The binder covered a patch of the target made of short strand segments, the loops around them and one face of a helix, where charged side chains lay among exposed hydrophobic ones. The target was a histidine phosphatase from Pseudobutyrivibrio ruminis, possibly a single domain of it, and the binder was an antibody Fv. Nothing was tested at the bench: all structures and binding outcomes were computed.

Target sequence: MKILVIRHGEVCYTWSRWCTSEEFDKECIAYDQASIKYTAYKLPSIGTDNVFISSLSRSRETAESIFNNVMPRRTEWVDEVPLKSSFDTKIRLPLWFWNLSGRLQWYVNSSKQPEGRSCTQERAKKIVDLICREGIDGVIVTHGFFMHTLLREMKQRGFIIGNSRISYQNGGYVIAEK

Starting antibody: VH: EVQLVESGGGLIQPGGSLRLSCAASGLTISSYEMSWVRQAPGKGLEWVSVINKDGNTYYADSVKGRFTISRDNSKNTLYLQMNSLRAEDTAVYYCARHLVYRGSWGQGTLVTVSS VL: DIQMTQSPSSLSASVGDRVTITCQASQDIEYRVNWYQQKPGKAPKLLIYDTGVMQTGVPSRFSGSGSGTDFTFTISSLQPEDIATYYCQQTYSNTRTFGQGTRLEIK

The predicted pose of the binder on its target:
């Protein structure tokens, strides 16, 4: 059983380097609404039409750009881990601060983030349980941060993560075999 | 393209027997869990029986001992042998595949049990 | 057998409304609920697998949620073509029990 895990294509969005909390939250929403850039992706052929996308448009657009006449299955289980500002401030702070602090709050299951690490692990388990139950080849078009939890869960379930360089670049992929 | 085509329905008297067939194309039925589901006129869906990949069979209490699900892998066909038919068995009978991304239902075959 | 209690049994709503149908299992079934749409005179169509996976061709206005014993099916903005009867089904046990159905009508 082979599962191709793809990070969605590059999004047409330019982030501000410095944001207040409100500005950061607005940019997160705008990013989620932006379209992907067209890019020719070099992907292995796996000969399956069993494709999962997230509820976010960038996942669907990526699947449509890679596969002809794709008829995907959509699930929030493979959505990106949502991110919002870690606290309220009118002081502009660097983008890396908002990303890091938000993900630290995620790690400790802080209620200040929409989703904590435990919830992320639970939905990763659900999609991997489904895949193992079906026992067929598939493709998952998902997101960079969620991929960490997803691939960890797949390893725990006996998948061998093929090839190397887990590329979290947009359009990057990993093949998991069991 | 996957197709499931039910046949063998008809009018039968109480106590009679019928064998329903579900011919599959575009899939190998032995690779999937396959089910029979019925719907009495004007009523909801009722699960009847399932056969899993290993050949294990399960039945609804309402049909246990009277109905038998089976398959013929050489003909790629699912069967439902219905014995000791009763008026309450009157329904459209659907054949369905449980593999969800390619999940499919047949069009159904009507069984009418009436004197 | 695991009983699935579906609510409401019928529902009337206007185009554009948010529609919610619930299904309650007689025991903990984790997340193993499927949702089906059946239009008059047609075979049922699987919309949602395992509570949270929208099948191929299912419009974005459909969603499912829940775990344990309580499950929800939602249409975020009702369309005329959504007139149908909707069924939940547990797939946790081998007996694959259906709810009794919810008939959805426009207005």
């Amino acid at each position: 059983m082979k599962i191709l895990v793809i990070r969605h294509g590059e999004v047409c969005y330019t982030w501000s380097r410095w944001c207040t909390s409100e500005e950061f939250d607005k940019e997160c929403i705008a990013y989620d609404q932006a379209s992907i850039k067209y890019t020719a992706y070099k992907l292995p052929s796996i000969g399956t039409d069993n494709v999962f996308i997230s509820s976010l448009s960038r996942s669907r657009e990526t699947a449509e750009s890679i596969f002809n006449n794709v008829m995907p299955r959509r699930t929030e289980w493979v959505d990106e881990v949502p991110l919002k500002s870690s606290f309220d401030t009118k002081i502009r702070l660097p983008l890396w601060f908002w990303n890091l602090s938000g993900r630290l709050q995620w790690y400790v299951n802080s209620s200040k983030q929409p989703e904590g690490r435990s919830c992320t692990q639970e939905r990763a388990k659900k999609i991997v349980d489904l895949i193992c139950r079906e026992g067929i080849d598939g493709v998952i078009v998902t997101h960079g941060f969620f991929m960490h939890t997803l691939l960890r869960e797949m390893k725990q379930r006996g998948f061998i993560i093929g090839n190397s360089r887990i590329s979290y670049q947009n359009g990057g992929y990993v093949i998991a075999e069991k | 393209e996957v197709q499931l085509v039910e046949s063998g329905g008809g009018l039968i008297q109480p106590g009679g027997s019928l064998r329903l067939s579900c011919a599959a194309s575009g899939l190998t039925i032995s690779s999937y869990e396959m089910s029979w589901v019925r719907q009495a006129p004007g009523k909801g869906l009722e699960w009847v029986s399932v056969i899993n990949k290993d050949g294990n069979t399960y039945y609804a209490d309402s049909v246990k001992g009277r109905f038998t699900i089976s398959r013929d892998n050489s003909k790629n066909t699912l069967y439902l042998q219905m014995n000791s038919l009763r008026a309450e068995d009157t329904a459209v009978y659907y054949c369905a595949r449980h593999l969800v991304y390619r999940g499919s239902w047949g069009q159904g075959t009507l069984v009418t049990v009436s004197s | 057998d695991i009983q699935m209690t579906q609510s409401p049994s019928s529902l009337s709503a206007s185009v554009g409304d948010r529609v919610t149908i619930t299904c309650q299992a007689s025991q903990d079934i984790e997340y193993r609920v499927n949702w089906y749409q059946q239009k008059p005179g047609k075979a049922p169509k699987l919309l949602i697998y395992d509570t949270g996976v929208m099948q191929t061709g299912v419009p974005s206005r459909f969603s499912g949620s829940g775990s344990g014993t309580d499950f929800t099916f939602t249409i975020s903005s009702l369309q005329p073509e959504d007139i149908a009867t909707y069924y939940c089904q547990q797939t946790y046990s081998n007996t694959r029990t259906f709810g009794q159905g919810t008939r959805l009508e426009i207005k």

Residues are numbered sequentially along each chain, not by an antibody numbering scheme. Each round was compared with the parent sequence, meaning the best design up to that point.

Carrying light-chain D50L/T56I, the binder was predicted to attach far less firmly. In CDR-L2, D50 had formed a salt bridge with the target's R133, and T56 had rested against its M71. The variant could not be placed reliably on the target. Leucine cannot replace the charge pairing, a plausible cost, but the two replacements were not separated. Neither was kept.

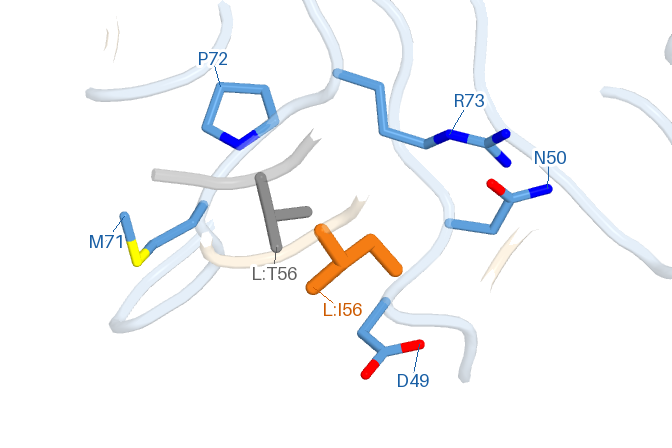
Light-chain T56I near target M71, P72 and R73, with the old side chain gray, the new one orange and target residues blue. Only one of the repeated predictions is pictured each time, with dashes for its possible hydrogen bonds; the text follows the consensus of the predictions, so the two can differ.

Predicted binding after light-chain V53T was sharply reduced. This CDR-L2 valine had nestled among the target's F52, T75, W77 and L130, and with threonine no dependable binding arrangement emerged. The two side chains are nearly the same shape, so the likely trouble was putting a hydroxyl into a largely hydrophobic spot. Valine stayed.

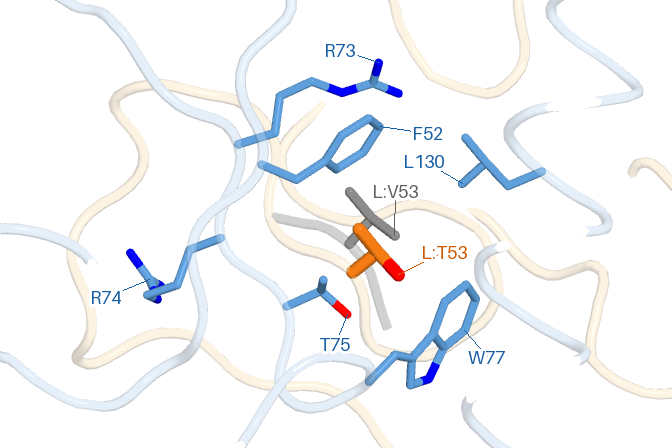
Light-chain V53T, laid onto the earlier design's pose, with target F52, T75, W77 and L130.

Versus the parent sequence, the heavy-chain Y101Q variant was predicted to be the stronger binder. The CDR-H3 tyrosine had lain against the target's D49, N50, R73 and I136. Glutamine still met N50 and R73 and added a hydrogen bond to D49, although light-chain F62 lost its backbone hydrogen bond to target R74. A flexible amide probably suited these mostly polar neighbors better than a ring did. Y101Q was carried forward.

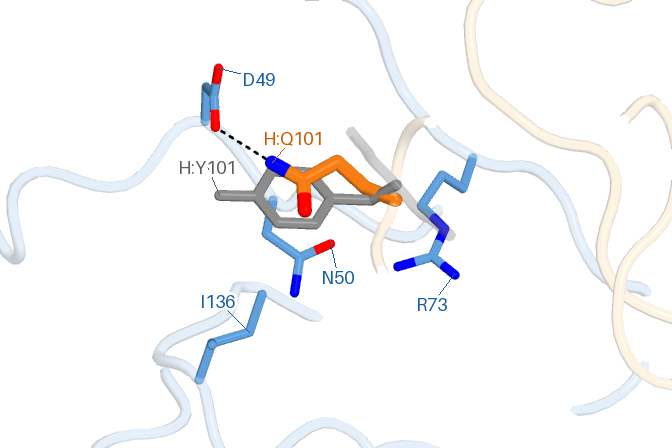
Heavy-chain Y101Q with target D49, N50, R73 and I136.

Heavy-chain V100I with light-chain Q55N weakened modelled binding. V100, in CDR-H3, had only grazed the target's R73 and E134, and isoleucine made no lasting contact. Q55, in CDR-L2, had hydrogen-bonded to R73, which the shorter asparagine hardly reached. Losing that bond with nothing in return may explain the decline, though either replacement could have contributed. Both were dropped.

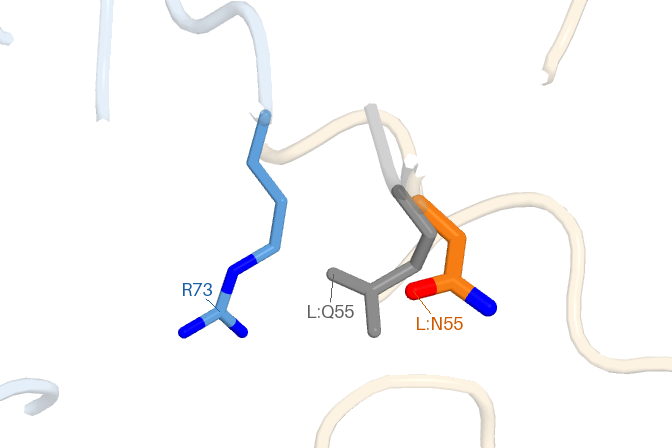
Light-chain Q55N beside target R73.

Per the model, binding after light-chain Y49E moved upward. This framework tyrosine had leaned on the target's L130, whereas glutamate formed a salt bridge with R73. Light-chain D50 also gained contact with target W77, while light-chain Q55 gave up its hydrogen bond to R73. The new charge pair apparently outweighed that loss and the nearness of the target's like-charged E134. Y49E joined the parent sequence.

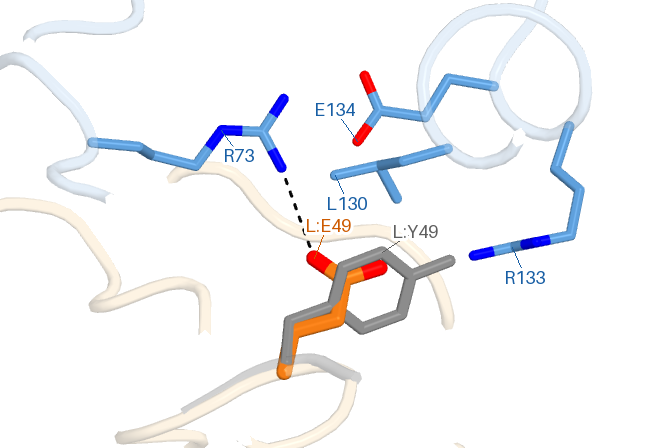
Light-chain Y49E with target R73, L130, R133 and E134.

Introducing heavy-chain L99K and light-chain R32E greatly decreased predicted affinity. L99, in CDR-H3, had touched the target's E134, but lysine ended up near the positive R133. R32, in CDR-L1, had lain along R133 despite their shared charge, and glutamate only brushed it, forming no salt bridge. Light-chain Y31 regained a hydrogen bond to target D129, but the pair seemed to have traded away close contact while merely relocating a repulsion. It was not kept.

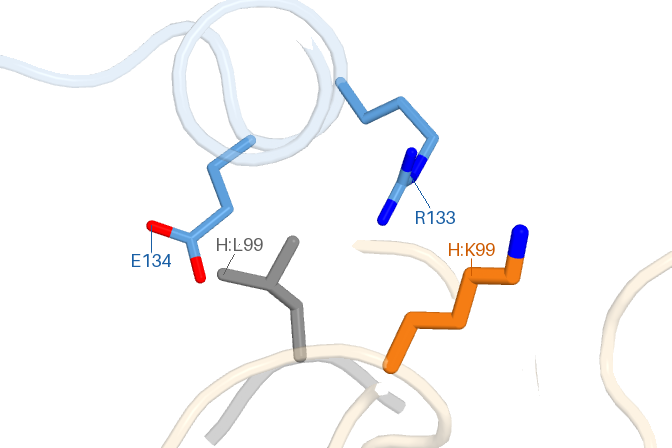
Heavy-chain L99K with target R133 and E134.

With heavy-chain K53N, the binder was expected to hold the target far less firmly. The CDR-H2 lysine had made only glancing contact with the target's R133, E134 and G135, yet without it the complex could not be modelled with confidence. Such light contacts hardly explained the loss, though the lysine's reach and positive charge may have mattered at this helix end. K53 was retained.

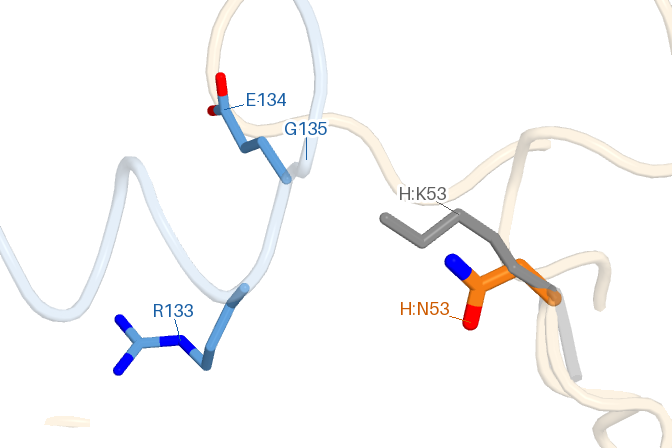
Heavy-chain K53N, laid onto the earlier design's pose, with target R133, E134 and G135.

Computed binding improved after heavy-chain R102Y with light-chain T56Y. R102, in CDR-H3, had started out paired with the target's D49 but no longer had a stable partner, and tyrosine there reached M71. Light-chain Y56 covered target M71 and P72, as threonine had. Light-chain Q55 settled against target R73, while contacts from heavy-chain L99 to E134 and light-chain V53 to L130 lapsed. Methionine and proline both pair well with aromatic rings, which may explain the gain, though neither tyrosine could be credited alone. Both were carried forward.

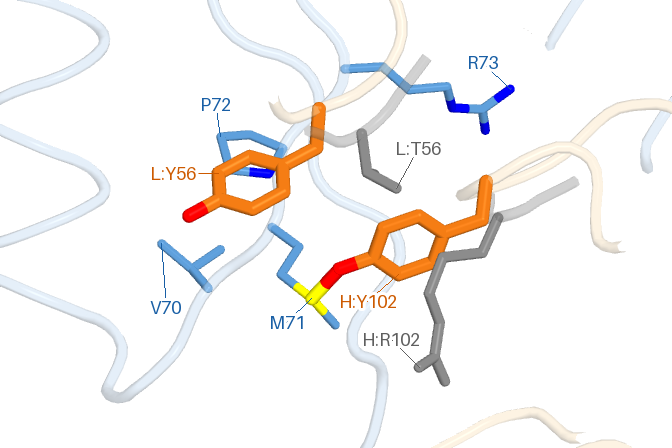
Light-chain T56Y and heavy-chain R102Y with target V70, M71, P72 and R73.

The heavy-chain Y102I variant was computed to bind about as well as the parent sequence. Isoleucine met the target's M71 just as tyrosine had, and heavy-chain L99 and V100 picked up contacts with target E134 and R73, respectively. A hydrophobic side chain thus seemed sufficient here, with or without a ring. Tyrosine stayed.

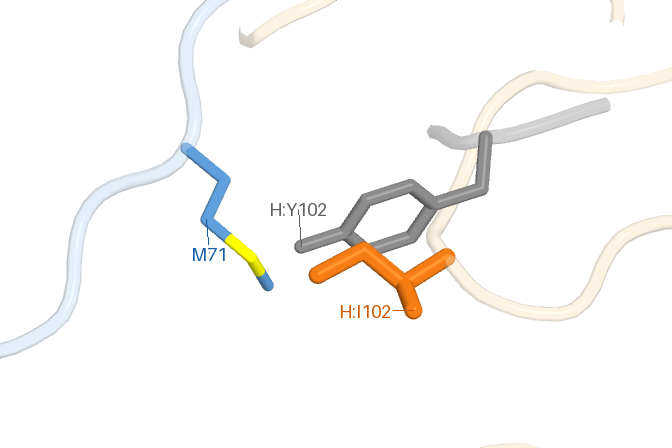
Heavy-chain Y102I beside target M71, with the old binder laid onto the new pose.

Heavy-chain Y32F with light-chain Y56S severely weakened predicted binding. Y32, in CDR-H1, had rested on the target's I136, and Y56 on M71 and P72. The variant found no trustworthy position on the target. Serine removes most of a side chain and phenylalanine only a hydroxyl, making Y56S the likelier cause, but this round could not tell them apart. Both were discarded.

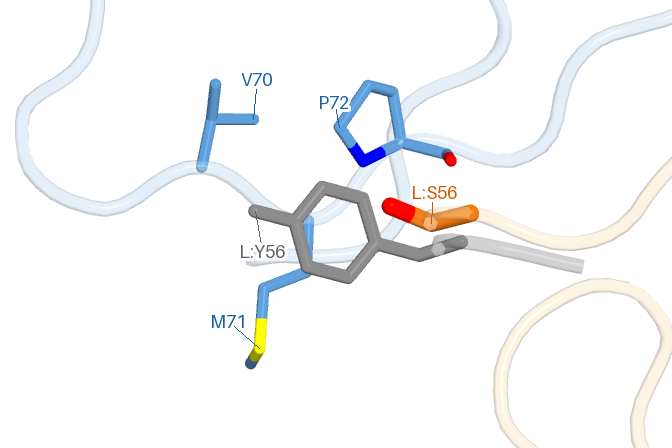
Light-chain Y56S, laid onto the earlier design's pose, with target V70, M71 and P72.

In the model, binding after heavy-chain Y32W with light-chain D50F moved steeply downward. Tryptophan kept the contact with the target's I136. Phenylalanine exchanged the salt bridge to R133 for contacts with W77, D129 and L130. Light-chain V58 gained a backbone hydrogen bond to target R74, and light-chain Q55 came away from R73. The added hydrophobic contact may have been a poor substitute for the charge pair, although the bulkier tryptophan could also have hurt. The parent sequence stood.

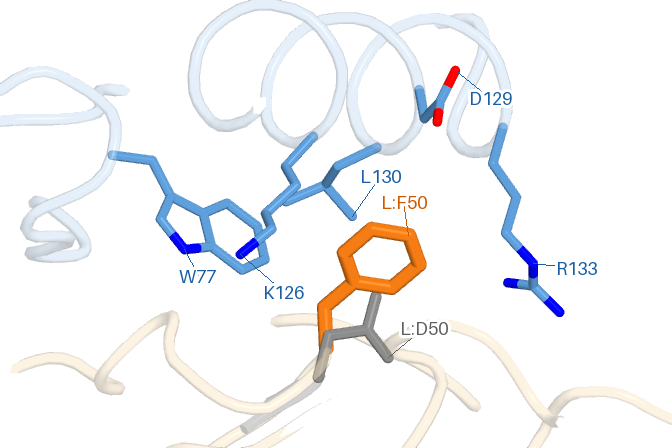
Light-chain D50F with target W77, D129, L130 and R133.

Introducing heavy-chain S31E and light-chain D50K lowered predicted affinity by a wide margin. S31, in CDR-H1, had just skimmed the target's I136, while D50 had held R133. No reliable complex was obtained. Lysine would set a positive charge against that arginine, a reasonable explanation, but the glutamate's share was unknown. Neither was adopted.

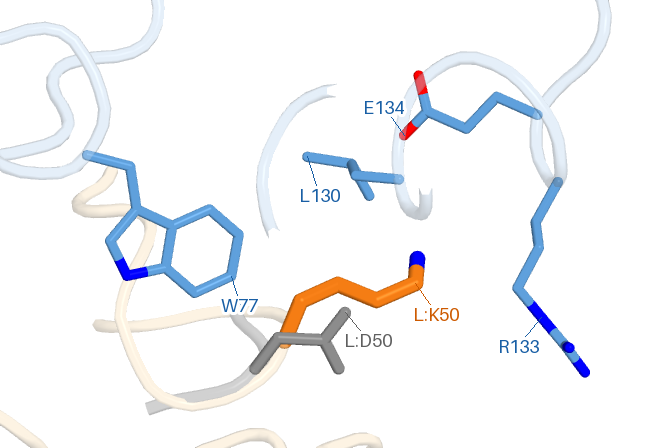
Light-chain D50K with target W77, L130, R133 and E134.

Bearing light-chain Y31M/Y56K, the binder was predicted to attach much more loosely. Y31, in CDR-L1, had lain against the target's W77 and K126, and Y56 against M71 and P72. The variant's placement was too uncertain to read new contacts from. Swapping two flat rings for flexible chains presumably cost packing at one or both sites, and both tyrosines were retained.

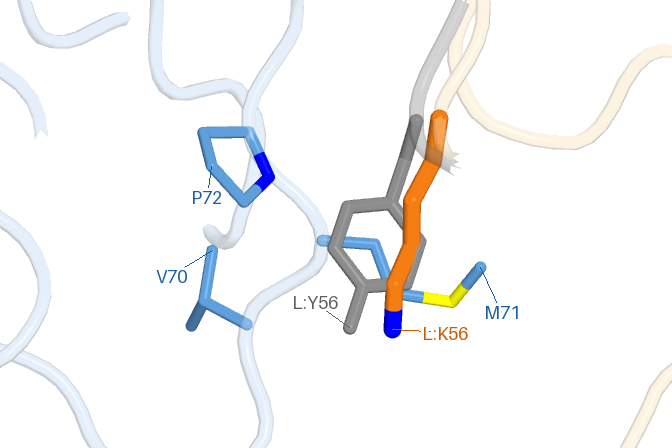
Light-chain Y56K with target V70, M71 and P72.

Modelled binding after light-chain Y31S/R32N was greatly reduced. These CDR-L1 neighbors had covered the target's W77, K126 and R133, and the shortened pair gave no convincing complex. Removing the like charge beside R133 again failed to help, perhaps because the long side chains supplied contact that small polar ones could not. Both replacements were set aside.

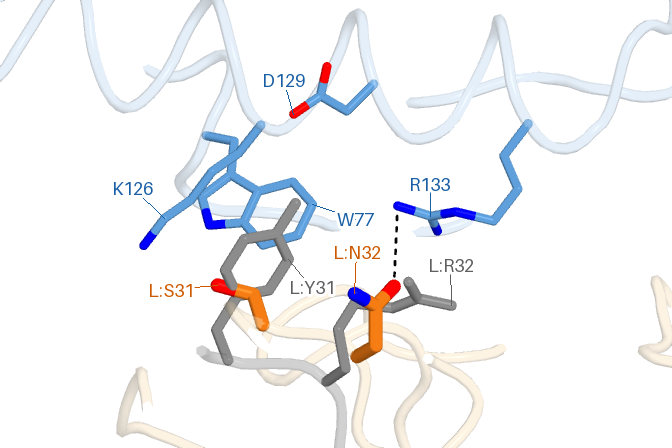
Light-chain Y31S/R32N with target W77, K126, D129 and R133.

Against the parent sequence, the light-chain Y56L variant was predicted to be a far weaker binder. Leucine still touched the target's M71 and P72, but light-chain V53 and Q55 both lost contact with R73. Hydrophobicity alone was evidently insufficient, and the ring may have helped seat the rest of CDR-L2. Y56 stayed.

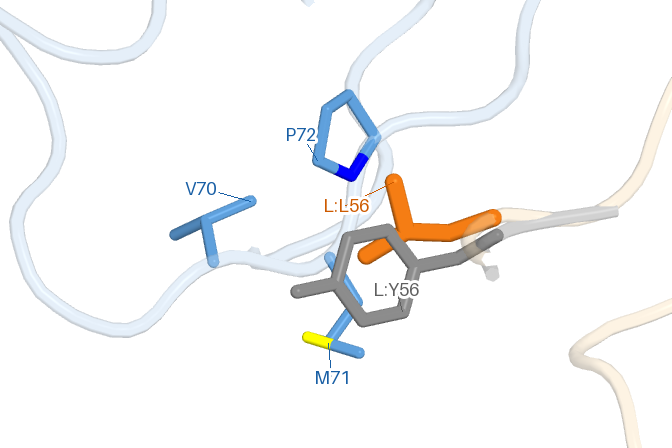
Light-chain Y56L with target V70, M71 and P72.

Light-chain G52A left predicted binding essentially unchanged. Alanine preserved this CDR-L2 position's backbone hydrogen bond to the target's T75 and added contact with W77. There seemed to be room for a methyl group but little to gain from it, and glycine was kept.

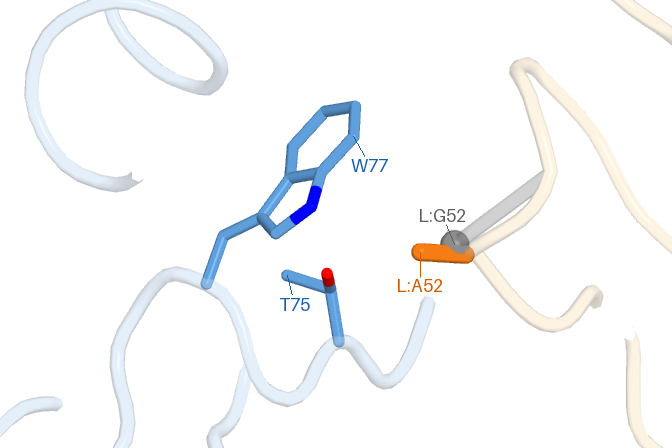
Light-chain G52A with target T75 and W77.

According to the model, binding after light-chain G52I moved downward. Isoleucine also reached the target's W77, but the backbone hydrogen bond to T75 was gone. Its branched bulk probably held the loop off the target's strand, as alanine had not. Glycine remained.

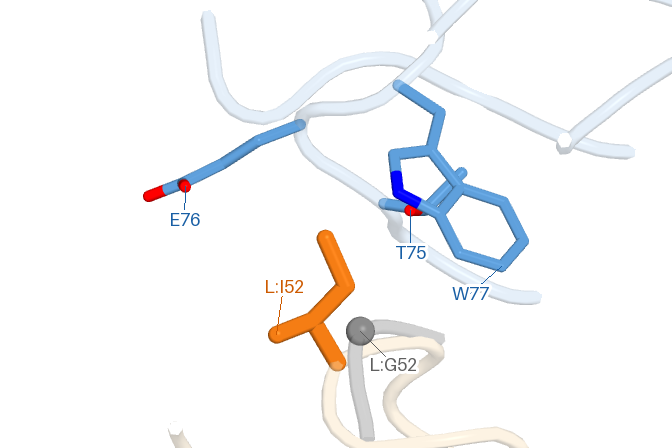
Light-chain G52I with target T75, E76 and W77.

The best design carried heavy-chain Y101Q/R102Y and light-chain Y49E/T56Y. It was predicted to bind far better than the starting antibody, with a confidently modelled interface.

Final antibody: VH: EVQLVESGGGLIQPGGSLRLSCAASGLTISSYEMSWVRQAPGKGLEWVSVINKDGNTYYADSVKGRFTISRDNSKNTLYLQMNSLRAEDTAVYYCARHLVQYGSWGQGTLVTVSS VL: DIQMTQSPSSLSASVGDRVTITCQASQDIEYRVNWYQQKPGKAPKLLIEDTGVMQYGVPSRFSGSGSGTDFTFTISSLQPEDIATYYCQQTYSNTRTFGQGTRLEIK

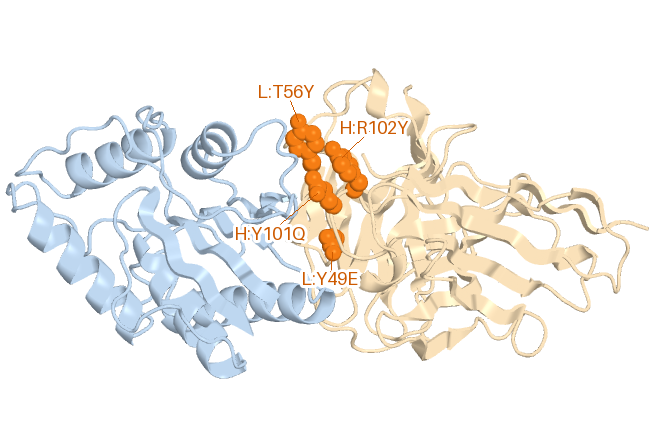
The whole final complex, with the target pale blue, the binder pale orange and side chains that differ from the start as orange spheres.

Overall, the predictions favored an interface centered on CDR-L2, with the backbones of light-chain G52 and M54 hydrogen-bonded to the target's T75 and R74. They favored glycine or alanine at light-chain 52, nonpolar valine at 53 beside target W77, and tyrosine at 56 over target M71 and P72. Two acids, light-chain E49 and D50, paired with the target's R73 and R133. On the heavy chain, the model preferred glutamine at 101, which ended up hydrogen-bonded to the backbone of target M71, and accepted tyrosine or isoleucine at 102. It also preferred lysine at heavy-chain 53, which in the final complex bonded to the backbone of target E134 and G135.

Single replacements argued against a hydroxyl at light-chain 53, a bulky branch at light-chain 52, leucine at light-chain 56 and asparagine at heavy-chain 53. The case for keeping light-chain Y31, R32, D50 and Q55 and heavy-chain Y32 was less certain, since these were only changed in pairs, but every such pair lowered predicted binding.